# Editing a nanobody against an Enterococcus single-stranded DNA-binding protein

Target sequence (possibly one domain of the protein): LWFNQYCNLRETTYMRRADLFYQLINELDNLLVNDEFMISDMFKGFVWKKVSKADRLWLGREFLNKVKNNEVKNIKIMEKTSSNKQMYKKI

Starting nanobody, numbered sequentially along the chain: QVQLQESGGGLVQAGGSLRLSCAASGRSISTYWMGWFRQAPGKEREFVATIHRGGLYTYYTDSVKGRFTISRDNAKNTVYLQMNSLKPDDTAVYYCAAVEDYSASSRYPEGVDYWGQGTQVTVSS

In silico complex, binder last:
Amino acid sequence: LWFNQYCNLRETTYMRRADLFYQLINELDNLLVNDEFMISDMFKGFVWKKVSKADRLWLGREFLNKVKNNEVKNIKIMEKTSSNKQMYKKI
Amino acid sequence: QVQLQESGGGLVQAGGSLRLSCAASGRSISTYWMGWFRQAPGKEREFVATIHRGGLYTYYTDSVKGRFTISRDNAKNTVYLQMNSLKPDDTAVYYCAAVEDYSASSRYPEGVDYWGQGTQVTVSS
């Protein structure tokens, strides 16, 4: 019983962060070539405002690293906005 | 529904290479995330690799990263797994997998929507 509860809690926690990443990747399908975006654009506003600051920072770092490592393809890293938000472009 | 059939398995010496193919029929794979799982004797089926429906993202389990490459050709309705630098620990039945709505649960067998029949890969020392 404890083992099952521990595994379920850990799976639920992992699935939330990883699900943010997979939702981001899936939403990229809706962009046209040359569309520019920041990560927050890829979520509904009411969903995004419920995402914790820690998870937002994790998602930002994870996506940037995977673009840099060519694990997410066809995305160009753009200059940050004046408010210091990381921008991307679908290519 | 989509039907998946793997091919290209066989016996190979350690350090060798194999290329697995997964031919799909019944439906285009263009809307699916495709992937590979494997099952060694006496073990549970485990995730190997996945590729986004448009090819924008690939992910590999740590033990195969750098050695295996997943790819897809939507025009041929086919997914590939290029396996290089094979090790005896890679010996398993390899299964093609298709997923409609990819999520973290899709890294587990329970999150897969369609399975192939499997192809045996045996790596001798």

All structures and binding effects described here are computed predictions, and none has been measured.

## Step 1: p.Tyr57Arg and p.Ala104Val

What happens with arginine at binder position 57 in CDR2 and valine at 104 in CDR3?

Result: The pair underperforms the starting design in silico by a wide margin. Tyr57 lay against target Phe21, Lys66, Glu71 and Val72, while Ala104 touched target Met15 and formed a backbone hydrogen bond with Asp19. The variant has no reliable pose, and either edit could be responsible.

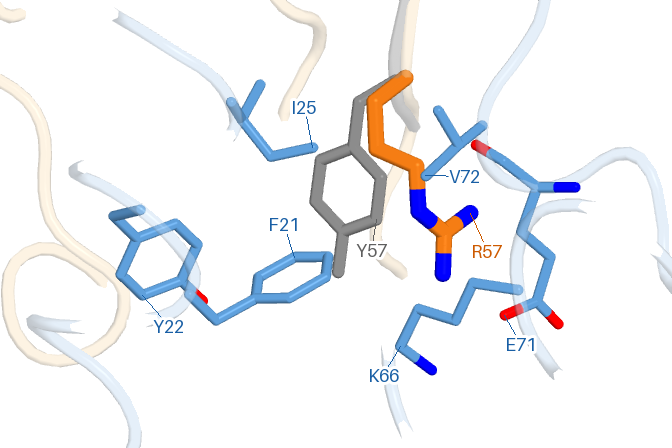
The p.Tyr57Arg edit overlaid on the earlier pose near target Phe21, Lys66, Glu71 and Val72, with the old side chain gray, the new one orange and target residues blue. In every panel, a dashed line is a polar contact in that particular model; only those that persist from model to model count as bonds in the text.

## Step 2: p.Ser103Arg

How does arginine fare at binder position 103 in CDR3?

Result: It heavily underperforms in silico. Ser103 only grazed target Asp19 and Tyr22. Arginine could in principle pair with the aspartate, but no convincing complex emerges, and the old contacts do not explain why.

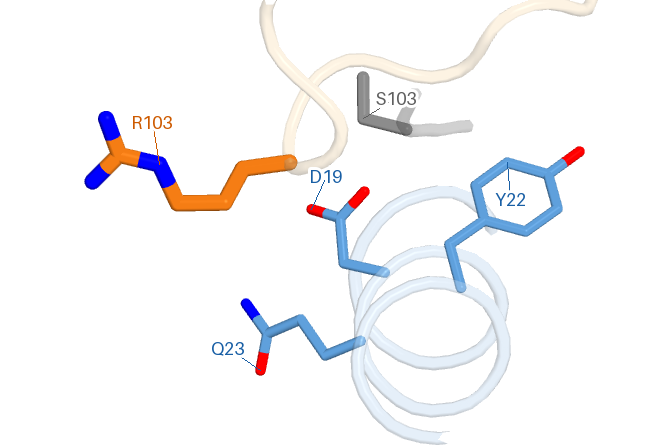
The p.Ser103Arg edit with target Asp19, Tyr22 and Gln23.

## Step 3: p.Ala104Lys

What does lysine do in place of binder Ala104?

Result: This edit underperforms in silico, and the pose becomes uncertain. Alanine sat close against target Met15 and Asp19, where a long, charged side chain may be hard to accommodate.

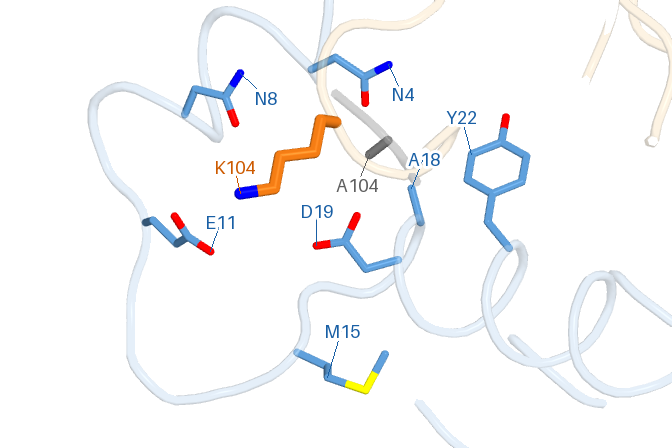
The p.Ala104Lys edit with target Met15, Ala18 and Asp19.

## Step 4: p.Tyr57Pro

What if binder Tyr57 becomes proline?

Result: In silico, the variant underperforms severely and cannot be placed with confidence. Proline removes the aromatic ring that met target Phe21 and Val72, and may also distort the CDR2 backbone.

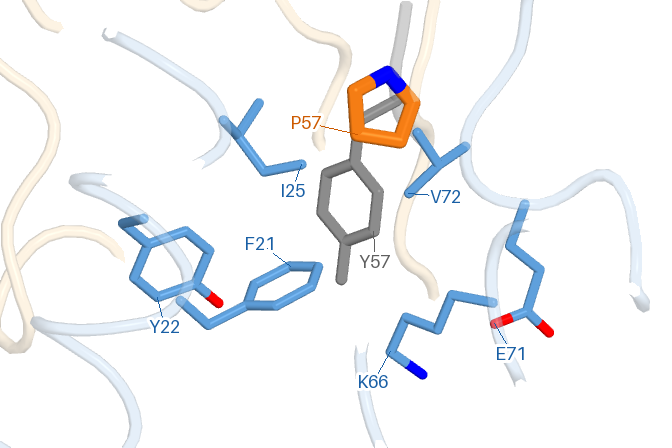
The p.Tyr57Pro edit overlaid on the earlier pose near target Phe21, Lys66, Glu71 and Val72.

## Step 5: p.Tyr102Phe and p.Ser103Arg

How do phenylalanine at 102 and arginine at 103 behave together in the binder's CDR3?

Result: The pair outperforms the start in silico and is carried forward as the best design so far. Phe102 keeps tyrosine's contact with target Tyr22 and adds a backbone hydrogen bond with Asn26. Arg103 only skims target Asp19 and Tyr22, while binder Ser105 and Glu110 now reach target Trp2.

Since arginine alone fared badly, losing the hydroxyl at 102 appears to change how the loop settles. Phe102 is not tested on the starting design by itself.

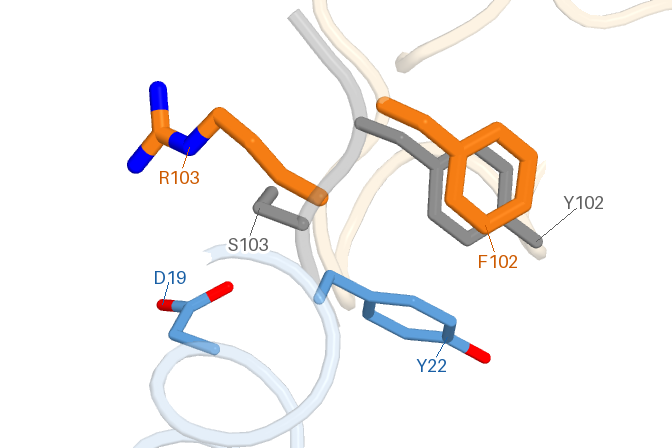
The p.Tyr102Phe and p.Ser103Arg edits with target Asp19 and Tyr22.

## Step 6: p.Tyr57Pro and p.Ala104Asn

What comes of combining proline at binder position 57 with asparagine at 104?

Result: The combination greatly underperforms the best design so far in silico. Tyr57 rested on target Phe21, Lys66 and Val72, and Ala104 on Met15 and Ala18, but no dependable pose remains. Proline was damaging alone, so asparagine's share is unknown.

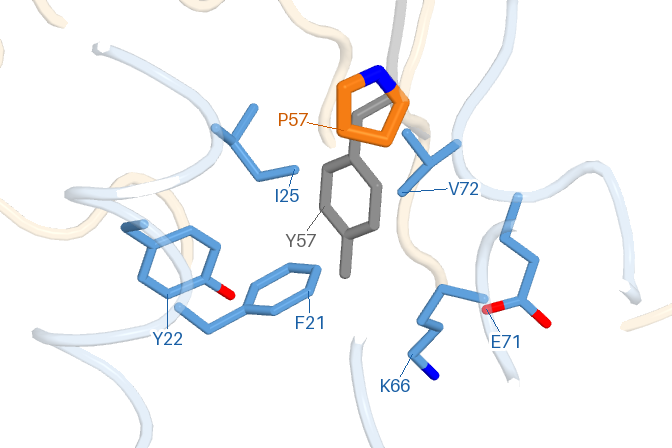
The p.Tyr57Pro edit overlaid on the earlier pose near target Phe21, Lys66 and Val72.

## Step 7: p.Asp101Thr

What is the effect of threonine at binder position 101 in CDR3?

Result: It underperforms sharply in silico, leaving the binding mode unresolved. Asp101 made only marginal contact with target Asn26, which hardly accounts for the drop. The aspartate may help shape the loop.

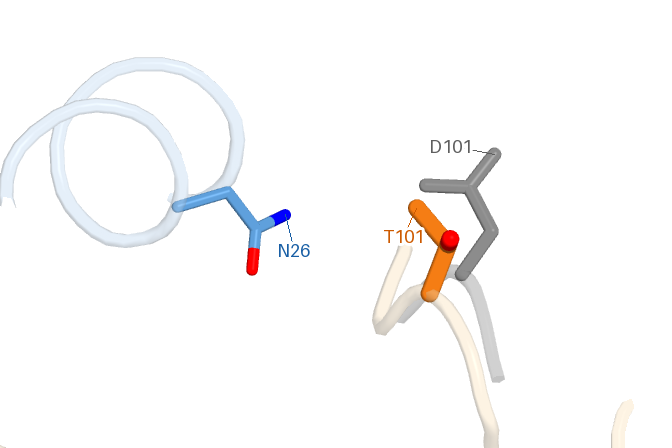
The p.Asp101Thr edit with target Asn26.

## Step 8: p.Arg103Ser and p.Tyr108Asn

What if the binder's CDR3 returns to serine at 103 and takes asparagine at 108?

Result: Together they underperform in silico. Serine brushes target Asp19 and Tyr22 as arginine did. Asn108 makes no lasting contact where tyrosine met target Trp2, and binder Ser105 and Glu110 also leave Trp2. The missing ring may matter, but the edits' effects cannot be separated.

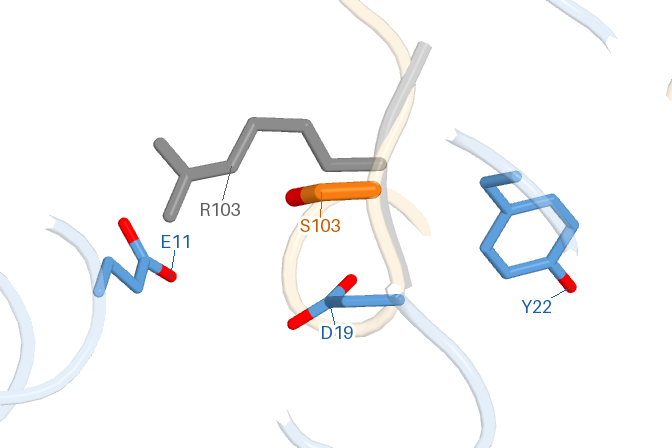
The p.Arg103Ser edit with target Glu11, Asp19 and Tyr22.

## Step 9: p.Leu56Lys and p.Ser105Tyr

How does the binder respond to lysine at 56 in CDR2 and tyrosine at 105 in CDR3?

Result: The design underperforms badly in silico. Leu56 had a backbone-to-backbone hydrogen bond with target Lys73 and touched Asn74, while Ser105 touched target Trp2. The new pose is unreliable, and either the added charge or the added bulk could be at fault.

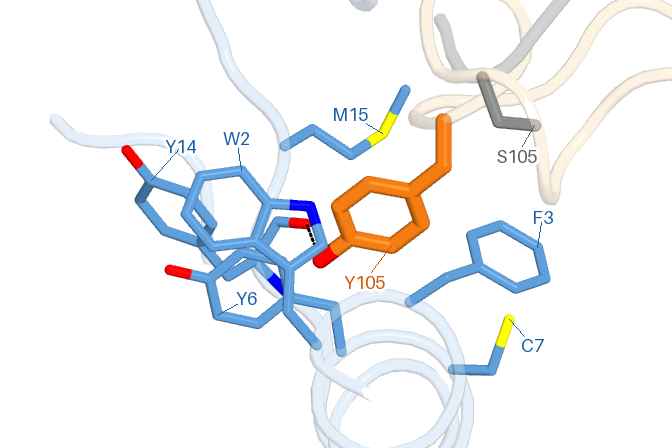
The p.Ser105Tyr edit with target Trp2, Phe3, Tyr6 and Met15.

## Step 10: p.Tyr57His

What does histidine do at binder position 57?

Result: Histidine underperforms by a large margin in silico and yields no trustworthy pose. Although aromatic, its ring is smaller and more polar than tyrosine's, and probably covers target Phe21 and Val72 less well.

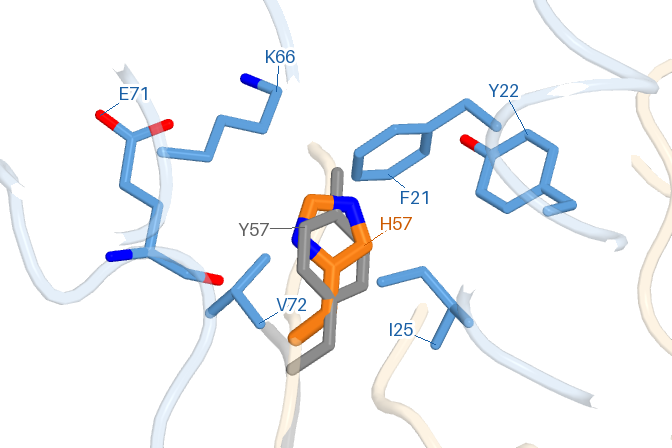
The p.Tyr57His edit with target Phe21, Lys66 and Val72.

## Step 11: p.Gly55Trp

What follows when tryptophan replaces Gly55 in the binder's CDR2?

Result: In silico, it underperforms drastically. Like glycine, tryptophan scarcely reaches target Lys73, and binder Ser105 and Glu110 lose target Trp2. The local contacts explain little, though glycine may permit a turn that tryptophan strains.

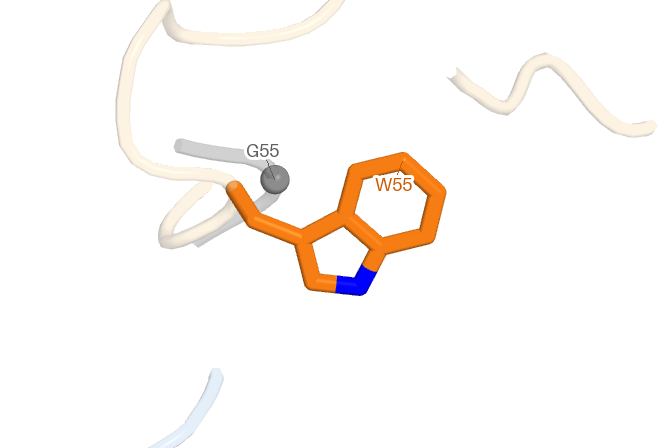
The p.Gly55Trp edit, with no target residue close enough to be drawn.

## Step 12: p.Arg103Asn

How does asparagine compare with arginine at binder position 103?

Result: Asparagine underperforms in silico. Both residues only graze target Asp19 and Tyr22, but binder Ser105 and Glu110 no longer meet target Trp2. With Phe102 present, a long, positive side chain may help position the loop.

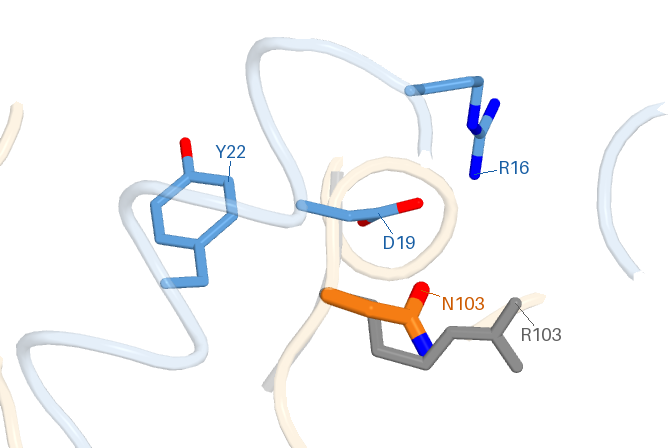
The p.Arg103Asn edit with target Arg16, Asp19 and Tyr22.

## Step 13: p.Tyr57Asn

What about asparagine in place of binder Tyr57?

Result: The edit strongly underperforms in silico, with no settled pose. A short amide probably cannot span target Phe21, Lys66 and Val72 as the tyrosine ring does.

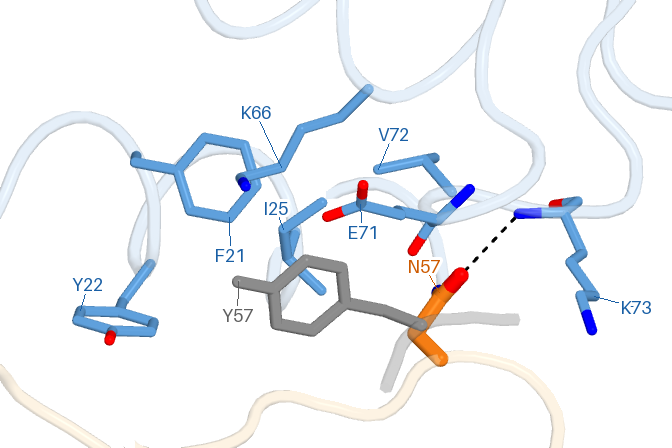
The p.Tyr57Asn edit with target Phe21, Lys66 and Val72.

## Step 14: p.Leu56Met

What changes with methionine at binder position 56?

Result: Methionine outperforms leucine in silico and joins the best design so far. The backbone hydrogen bond with target Lys73 survives, while the side chain trades target Asn74 for Leu28 and Val72. Binder His52 also gains packing against target Asp29. The flexible, unbranched chain seems to reach a hydrophobic patch that leucine missed.

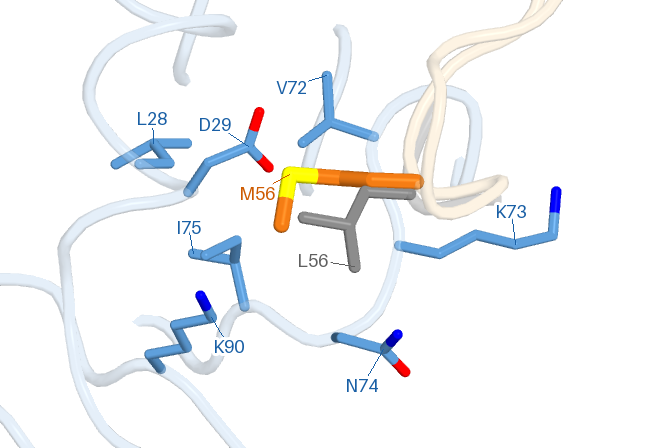
The p.Leu56Met edit with target Leu28, Val72, Lys73 and Asn74.

## Step 15: p.Trp33Asp

How does aspartate fare at position 33 in the binder's CDR1?

Result: It underperforms steeply in silico, and no credible pose is found. Trp33 lay across target Tyr22, Ile25 and Asn26, and hydrogen-bonded to Asn26. A small, charged side chain probably leaves that helical surface uncovered.

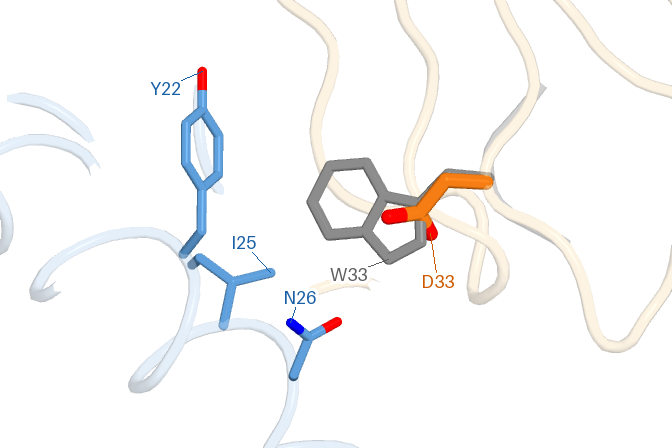
The p.Trp33Asp edit overlaid on the earlier pose near target Tyr22, Ile25 and Asn26.

## Step 16: p.Arg103Lys

What happens when lysine replaces binder Arg103?

Result: The variant performs about equally in silico, and arginine stays. Lysine makes the same glancing contact with target Asp19 and Tyr22. This suggests that, beside Phe102, length or positive charge matters more than arginine's particular chemistry.

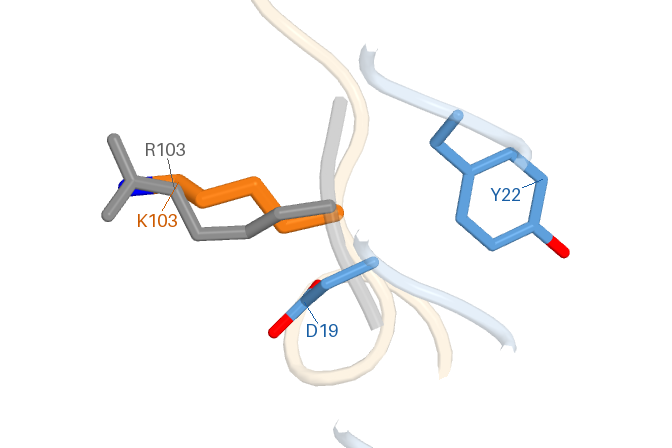
The p.Arg103Lys edit with target Asp19 and Tyr22.

## Step 17: p.Arg107Tyr

What does tyrosine do at position 107 in the binder's CDR3?

Result: It outperforms the best design so far in silico and is kept. Tyr107 retains arginine's packing and hydrogen bond with target Tyr22, but gives up the bond to Tyr14. Binder Tyr57 now also meets target Tyr22, and binder Asp101 rests against target Asn26.

Meanwhile, binder His52 leaves target Ile25, and binder Arg53 and Asp101 lose hydrogen bonds to target Asn26. Better aromatic packing around Tyr22 may outweigh these losses.

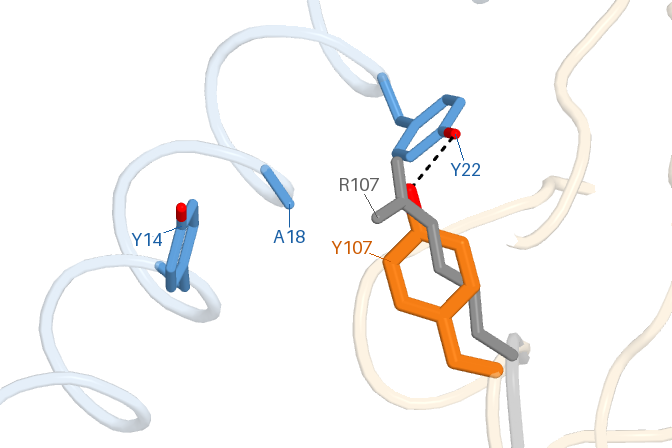
The p.Arg107Tyr edit with target Tyr14, Ala18 and Tyr22.

## The final design

The overall best carries p.Leu56Met, p.Tyr102Phe, p.Ser103Arg and p.Arg107Tyr. It far outperforms the start in silico, with a confidently predicted interface.

Final sequence: QVQLQESGGGLVQAGGSLRLSCAASGRSISTYWMGWFRQAPGKEREFVATIHRGGMYTYYTDSVKGRFTISRDNAKNTVYLQMNSLKPDDTAVYYCAAVEDFRASSYYPEGVDYWGQGTQVTVSS

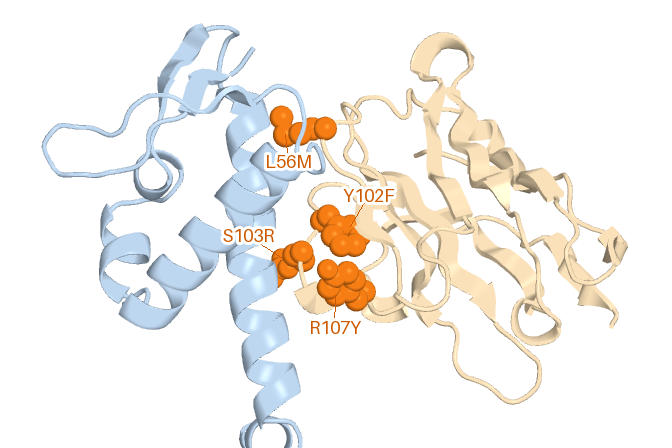
The final complex, with the target pale blue, the binder pale orange and side chains that differ from the start as orange spheres.

## What does this target want from a binder?

The predictions favor aromatic side chains around target Tyr22, supplied by binder Trp33, Tyr57, Phe102 and Tyr107. Tyr57 also covers target Phe21, Lys66 and Val72, and every variant replacing it does much worse. At binder position 56, they favor a flexible hydrophobic chain that reaches target Leu28 and Val72 while the backbone bonds to Lys73.

Polar contacts complete the modelled interface: binder His52 hydrogen-bonds to target Asp29, and binder Arg53 forms a salt bridge with it, though neither is edited. Beside target Met15 and Asp19, a small alanine is favored at binder position 104. Arginine or lysine suits binder position 103 when Phe102 is present.

The predictions argue against smaller or more polar replacements for binder Trp33 and Tyr57, lysine at 104, tryptophan at 55 and threonine at 101. Even binder residues with little target contact, such as Gly55 and Asp101, appear worth preserving.